The target is a winged helix-turn-helix transcriptional regulator: MKGSSVLTNKIESEIELLQRHVQMLKAIMDNEPIGIIRLSELLDHPQHKVRYSMRILEQEGLIKPSPEGAVTTDKLKAFMEQLKVILDDLEKTVKELRTQLAKSDND

The starting antibody Fv, with VH and VL each numbered sequentially, is: VH: EVQLVQSGAEVKKPGSSVKVSCKASGYTFTVENMHWVRQAPGQGLEWIGEIFPIEDYAWYNQKFKDRATLTVDKSTSTAYMELSSLRSEDTAVYYCARFSYDIDSGTYDTIWGQGTLVTVSS VL: DIQMTQSPSSVSASVGDRVTITCKASQGINNELAWYQQKPGKSPKLLIQAEGKRASGVPSRFSDSGSGTDFTLTISSLQPEDFATYFCQQFMLFTFTFGGGTKVEIK

Backbone model:
């Protein structure tokens, strides 16, 4: 997908960002309470990118601060269930798009 | 070489606004965040806020939330800090700064602009 | 807001002296603290992130220690270029708060 067109670059960027946020959330779930230094080392990500992801997760109410680092909230379970539904719907859409491309080959 | 070059010193009257620019070079502007920090004469450092250029998203020290606006122009690799409703206590040197962690070397690198003196007086 | 109380506000020392600067946070900050050096008329320079991670080119005579709320920067043998003002800074929970600074002066 390197050198992708303007048509697809935004989708690729948003998926990569979502993957990063989910990776961050899972690392917090597994290691809470955890802070920026430990997350940066654990995930091999620059600290400023860790800060961005943590800020987004806090805005969504999925994590909150504590004196020893970030911890998950009770909203996490509902969020993960909703995310699975959204991902299932995206999978269906992707499958339909691939089917449309195959049908045009028969024309 | 990475450089952050700021706009020149400004003299402002109380109640007006100032917009300080910070032009970045030597790196891909959109993949790094930008911080703004000020230092009043003889005083310590005070964090104003941070902007992440890809998302065009800024967050601020609560003290400045209602008066500060951080923006970027990706086409010119330039960050901006605007501070409105200026008072004499806003007289300070204003810095832009980039913090970077090099995964390969395991080292931190900070790049600061040269500072912009903003003087607020009658 | 997390407040950083730095002490002493100044210290007079001679070349070769051991200098110790302390910062106290108003709450636990999970060791997410950095130390900066600033010389007159210059921009600040990062020295150390907590847990001994020195910035590029910073000599080993600079070290830090501490945990919880109490943190220390140590200059083991003061050199002429070390006369400057030093700041601590917390970066836990998406905001930055700086200590008031410690000026290290020639005795």
């Amino acid at each position: 997908m390197k050198g992708s067109s303007v048509l697809t670059n935004k989708i690729e960027s948003e998926i990569e960002l979502l993957q990063r946020h989910v990776q961050m959330l899972k690392a917090i779930m597994d290691n809470e309470p955890i802070g920026i230094i430990r997350l940066s080392e654990l995930l091999d990500h620059p600290q400023h990118k860790v800060r961005y992801s943590m800020r987004i997760l806090e805005q969504e109410g999925l994590i909150k601060p504590s004196p020893e680092g970030a911890v998950t909230t009770d909203k996490l379970k509902a969020f993960m269930e909703q995310l699975k539904v959204i991902l299932d719907d995206l999978e269906k859409t992707v499958k339909e798009l691939r089917t449309q491309l195959a049908k045009s080959d028969n024309d | 070489e990475v450089q952050l070059v700021q706009s020149g010193a400004e003299v402002k009257k109380p109640g007006s606004s100032v917009k300080v620019s910070c032009k970045a070079s030597g790196y891909t502007f959109t993949v790094e965040n930008m911080h703004w920090v000020r230092q009043a004469p003889g005083q310590g450092l005070e964090w104003i806020g941070e902007i992440f250029p890809i998302e065009d998203y800024a967050w601020y020290n609560q003290k400045f939330k209602d008066r500060a606006t951080l923006t970027v122009d990706k086409s010119t690799s330039t960050a901006y800090m605007e501070l409105s409703s200026l008072r004499s206590e806003d007289t300070a040197v204003y810095y832009c700064a980039r913090f970077s962690y090099d995964i390969d070397s395991g080292t931190y690198d900070t790049i600061w602009g040269q500072g912009t003196l903003v003087t607020v007086s009658s | 807001d997390i407040q950083m109380t730095q002490s002493p506000s100044s210290v007079s020392a001679s070349v070769g002296d051991r200098v110790t600067i302390t910062c106290k946070a108003s709450q636990g900050i999970n060791n997410e603290l950095a130390w900066y050096q600033q010389k007159p008329g210059k921009s600040p320079k990062l020295l150390i992130q907590a847990e001994g991670k020195r910035a590029s080119g910073v000599p080993s005579r600079f070290s830090d220690s501490g945990s919880g709320t109490d943190f220390t920067l140590t200059i083991s043998s003061l050199q002429p270029e070390d006369f400057a003002t030093y700041f601590c800074q917390q970066f836990m929970l998406f905001t930055f708060t700086f200590g008031g600074g410690t000026k290290v002066e020639i005795k």

All structures and outcomes here are computational predictions, and none has been measured experimentally.

The first design, VH Y57W, ranks level with the starting Fv. The tyrosine lies against target Y52, R55 and Q59 and hydrogen-bonds to Q59. Tryptophan keeps Y52 and R55 but exchanges Q59 for I56, so added nonpolar contact may offset the lost bond. The mutation is not kept.

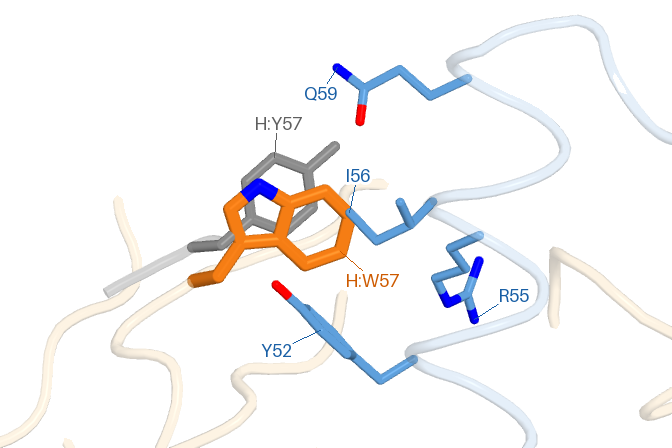
VH Y57W with target Y52, R55, I56 and Q59, showing the old side chain in gray, the new one in orange and target residues in blue. Only one of the repeated predictions is pictured each time, with dashes for its possible hydrogen bonds; some don't hold up in repeat predictions, and the text doesn't count them.

VH Y108E + VL N31Y leaves the ranking essentially unchanged. VH 108 gives up its contact with target Q47, and VH I103 loses target D44, while the new VL tyrosine reaches target I37 from a previously unengaged position. These changes may cancel, and the starting Fv remains the best design so far.

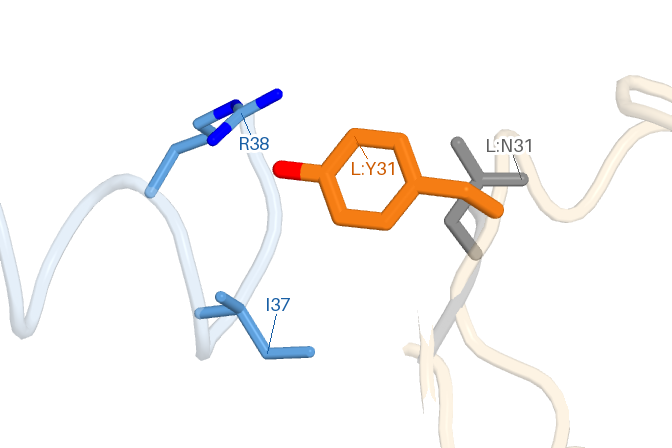
VL N31Y beside target I37 and R38.

VH E55W is predicted to destabilize the complex and is dropped. The glutamate rests against target Y52, but the variant cannot be placed reliably on the target. A bulky ring may fit poorly here, although there are no dependable new contacts to show this.

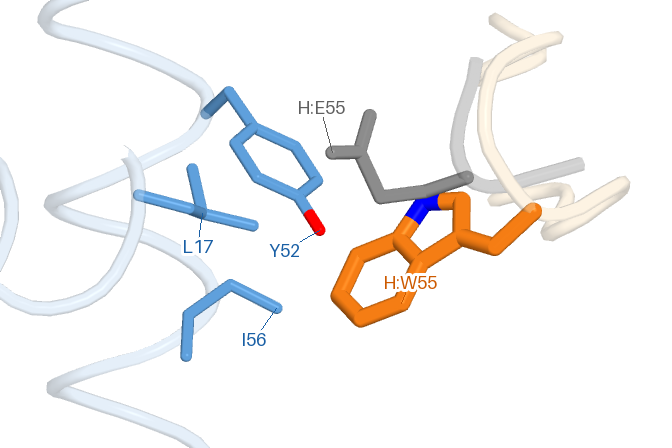
VH E55W, superimposed on the earlier design's pose, with target L17, Y52 and I56.

VL F91D ranks lower than the starting Fv and is set aside. The phenylalanine contacts target I37, whereas the aspartate variant has no well-defined binding geometry. A short, charged side chain is probably a poor partner for this hydrophobic surface.

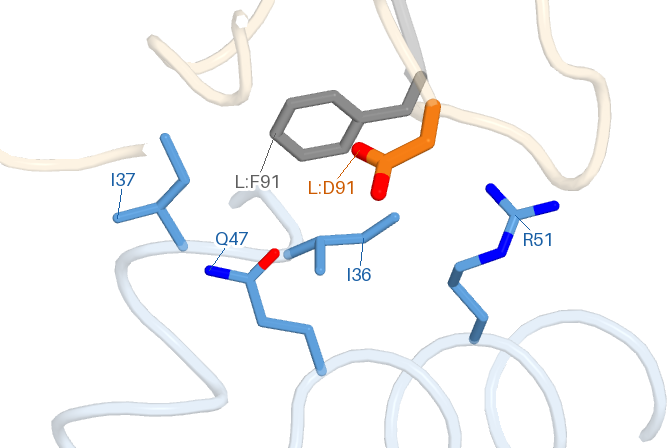
VL F91D, overlaid on the earlier design's pose, with target I36, I37, Q47 and R51.

VH V31S + VH E32G + VL F91W is predicted to stabilize the complex. The hydrogen bond from VH E32 to target H48 gives way to a backbone hydrogen bond between VH S31 and H48, which the valine had only grazed. At VL 91, tryptophan keeps target I37 and extends to I36 and Q47. The larger ring plausibly covers this patch better, but its contribution cannot be separated from the VH changes. This becomes the best design so far.

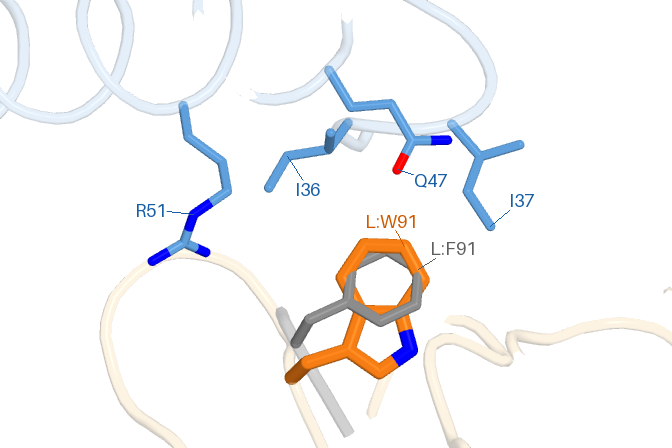
VL F91W among target I36, I37, Q47 and R51.

On that background, VH E50Q ranks far lower. The glutamate forms a salt bridge with target R51, and with glutamine the placement of the Fv becomes uncertain. Because the two side chains are almost the same size, the lost negative charge is the likely cause. VH E50 is retained.

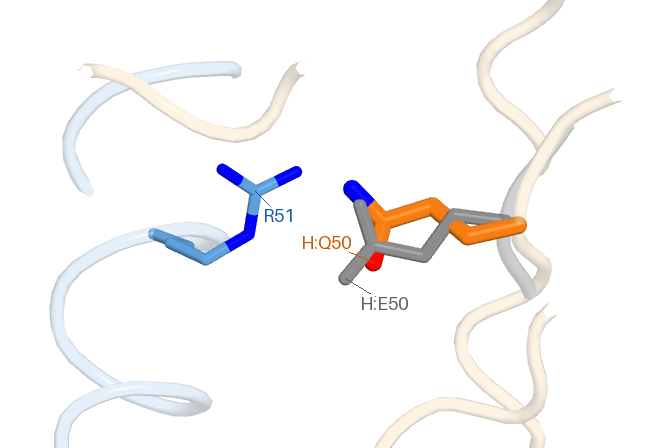
VH E50Q, superimposed on the earlier design's pose, with target R51.

VH I54E + VL F96Q ranks higher than the best design so far. VH I54 has no consistent partner, but glutamate there forms a salt bridge with target K49, and the neighboring VH E55 now does so too. At VL 96, a ring lying against target R51 becomes an amide that only brushes it. Better charge pairing or a more polar setting for the arginine could account for the gain, and both mutations are carried forward.

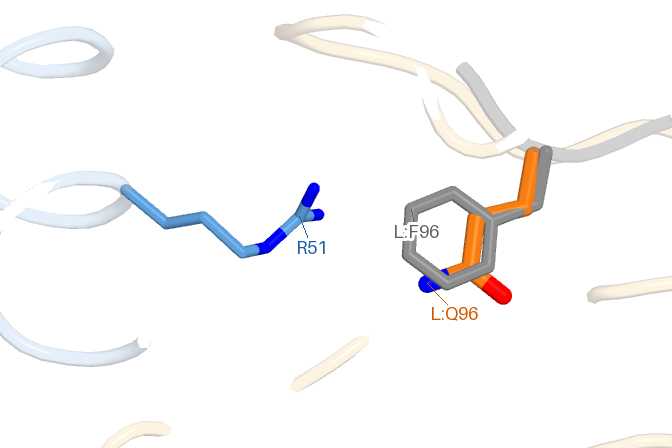
VL F96Q next to target R51.

VL G28Q is predicted to destabilize the complex and is not adopted. Glutamine makes fuller contact with target P67 than glycine does, and VL N30 gains a hydrogen bond to the backbone of target E68. These added contacts do not explain the decline.

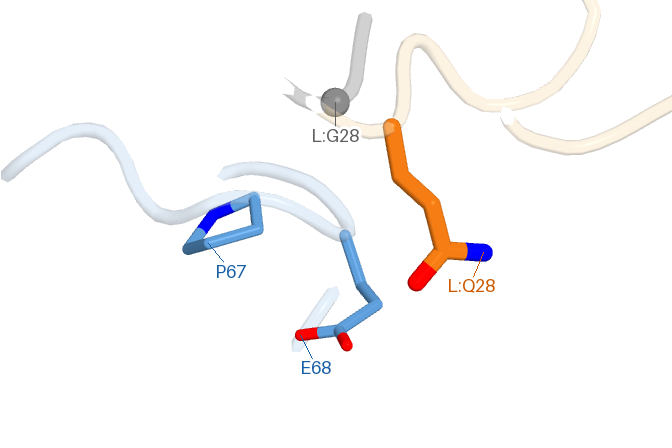
VL G28Q near target P67 and E68.

VL G28I, at the same position, also ranks lower than the best design so far. Isoleucine leans against target E68, while the salt bridge between VH E55 and target K49 disappears. Since both a polar and a hydrophobic replacement fare worse, CDR-L1 may depend on the backbone freedom of glycine, which stays.

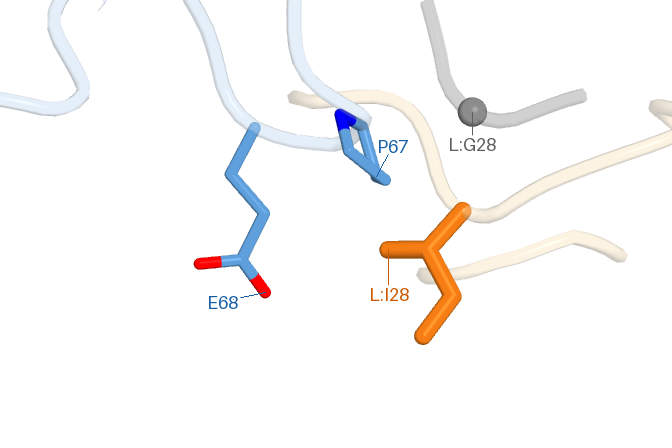
VL G28I near target P67 and E68.

VH F52L has little predicted effect on stability. Phenylalanine touches target R51 and Y52, and leucine keeps only Y52. Nearby contacts shift in both directions: for example, VH W59 gains target Y52, while VH Y57 loses a hydrogen bond to target R55. The aromatic ring seems dispensable, but the mutation offers no advantage and is left out.

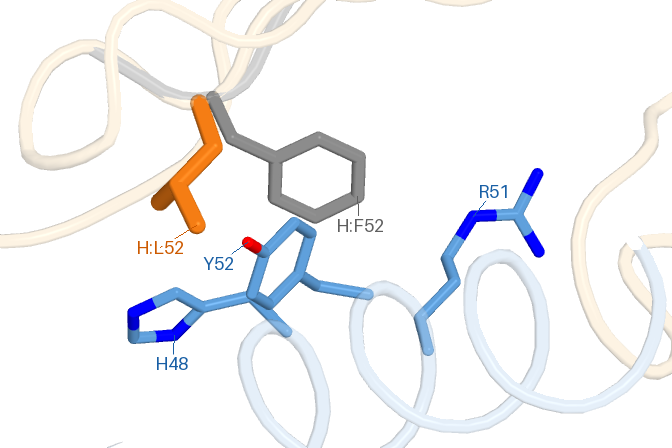
VH F52L with target H48, R51 and Y52.

VH Y101N + VL I29F ranks on a par with the best design so far. Before and after mutation, VH 101 only skims target Q47, as VL 29 does target P67, suggesting that both are peripheral. Contacts lost elsewhere, including VH Y108 with target Q47 and VL W91 with target I37, carry no evident net cost. Neither mutation is kept.

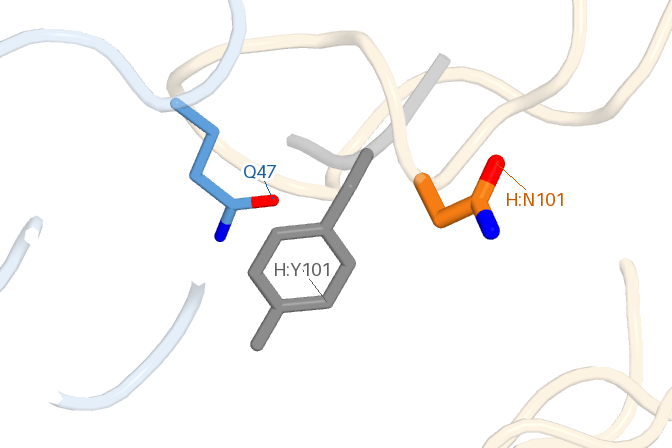
VH Y101N near target Q47, with the old binder superimposed on the new pose.

VL E32Q + VL W91T + VL Q96D is predicted to destabilize the complex severely. VL Q32 still touches target I37 but lacks the glutamate's hydrogen bond to the I36 backbone. Threonine at VL 91 gives up close contact with both isoleucines and a backbone hydrogen bond to target R51, and VH Y57 disengages from target R55. New salt bridges, from VL D96 to target R51 and from VH E50 to R55, do not compensate. A poorer fit around the isoleucines is a plausible cause, though no single mutation can be blamed. All three are discarded.

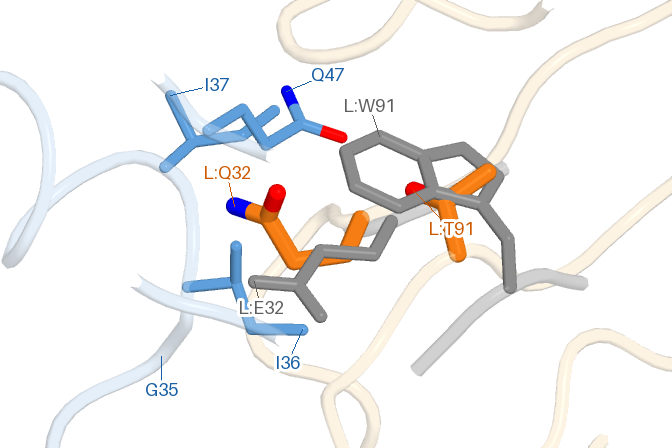
VL W91T and VL E32Q with target G35, I36, I37 and Q47.

VL I29L makes no appreciable difference to the ranking and is not taken forward. Either isomer has only glancing contact with target P67, consistent with a tolerant position. A salt bridge appears between VL E51 and target R38 without apparent benefit.

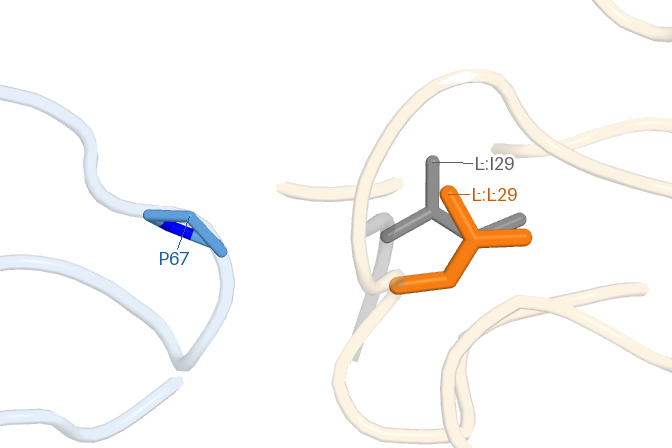
VL I29L beside target P67.

VH F99D is predicted to stabilize the complex. The phenylalanine in CDR-H3 makes no lasting target contact, whereas aspartate joins VH E50 in pairing with target R51. Backbone hydrogen bonds also form between VH S31 and target K49 and between VH Y108 and target Q47, although VH E54 and E55 lose their salt bridges to K49. An arginine can engage two carboxylates at once, which may outweigh those losses. This is now the best design so far.

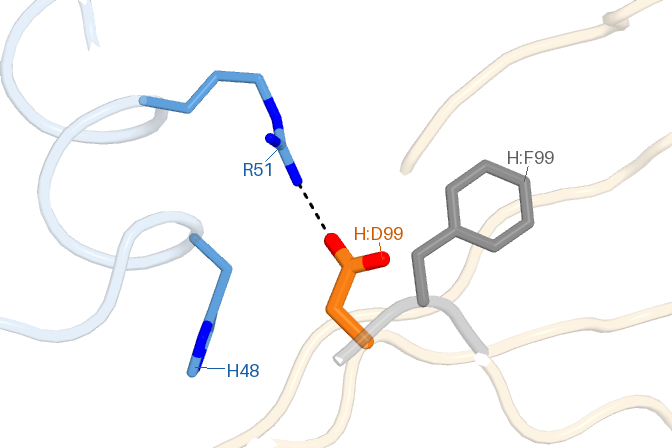
VH F99D with target H48 and R51.

VL E51P ranks lower and is rejected. The glutamate in CDR-L2 contacts target I37 and forms a salt bridge with R38, despite lying near the like-charged target E41. Proline keeps neither interaction and may constrain the loop. VH N33 and F52 also lose target H48, and the return of the salt bridge between VH E54 and target K49 appears insufficient to compensate.

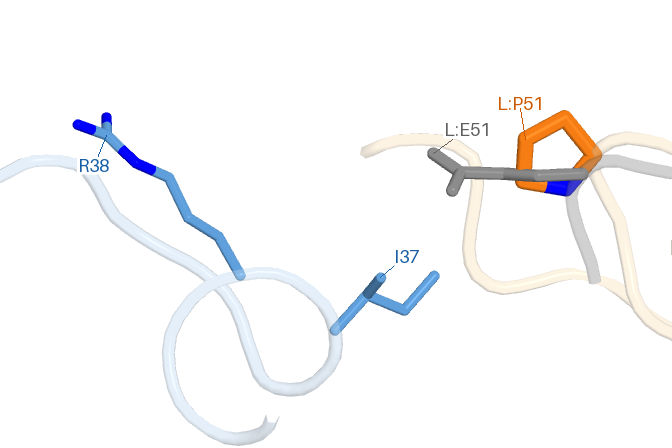
VL E51P beside target I37 and R38.

The best design overall ranks far higher than the starting Fv and carries VH V31S + VH E32G + VH I54E + VH F99D + VL F91W + VL F96Q. Its interface is modelled with confidence, and its sequence is: VH: EVQLVQSGAEVKKPGSSVKVSCKASGYTFTSGNMHWVRQAPGQGLEWIGEIFPEEDYAWYNQKFKDRATLTVDKSTSTAYMELSSLRSEDTAVYYCARDSYDIDSGTYDTIWGQGTLVTVSS VL: DIQMTQSPSSVSASVGDRVTITCKASQGINNELAWYQQKPGKSPKLLIQAEGKRASGVPSRFSDSGSGTDFTLTISSLQPEDFATYFCQQWMLFTQTFGGGTKVEIK

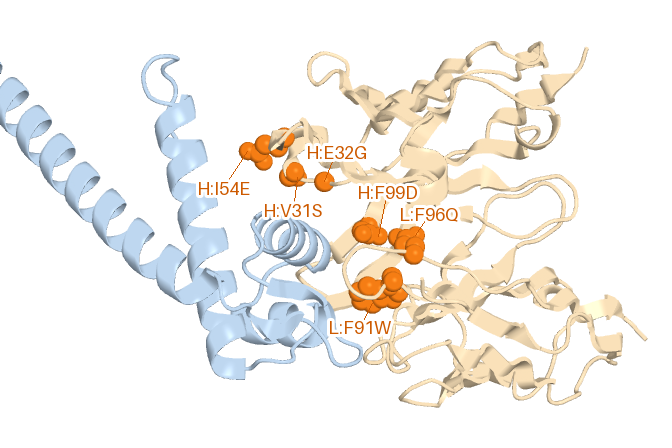
The final complex, with the target in pale blue, the binder in pale orange and side chains that differ from the start as orange spheres.

For this target, the predictions most clearly favor acidic side chains at VH 50 and VH 99, both paired with target R51. They also favor a large aromatic residue at VL 91 over target I36 and I37, with VL E32 hydrogen-bonding to the backbone there and VL E51 pairing with target R38. VH F52, Y57 and W59 and VL F94 cover the helix bearing target Y52 and R55, where leucine at VH 52 or tryptophan at VH 57 does about as well. Small residues at VH 31 and 32 near target H48, glutamate at VH 54 and glutamine at VL 96 are supported only as parts of combined mutations.

The predictions disfavor neutralizing VH E50, a small polar or charged residue at VL 91, tryptophan at VH 55, proline at VL 51 and larger side chains in place of VL G28. Extra contacts or salt bridges do not by themselves ensure a higher-ranking design.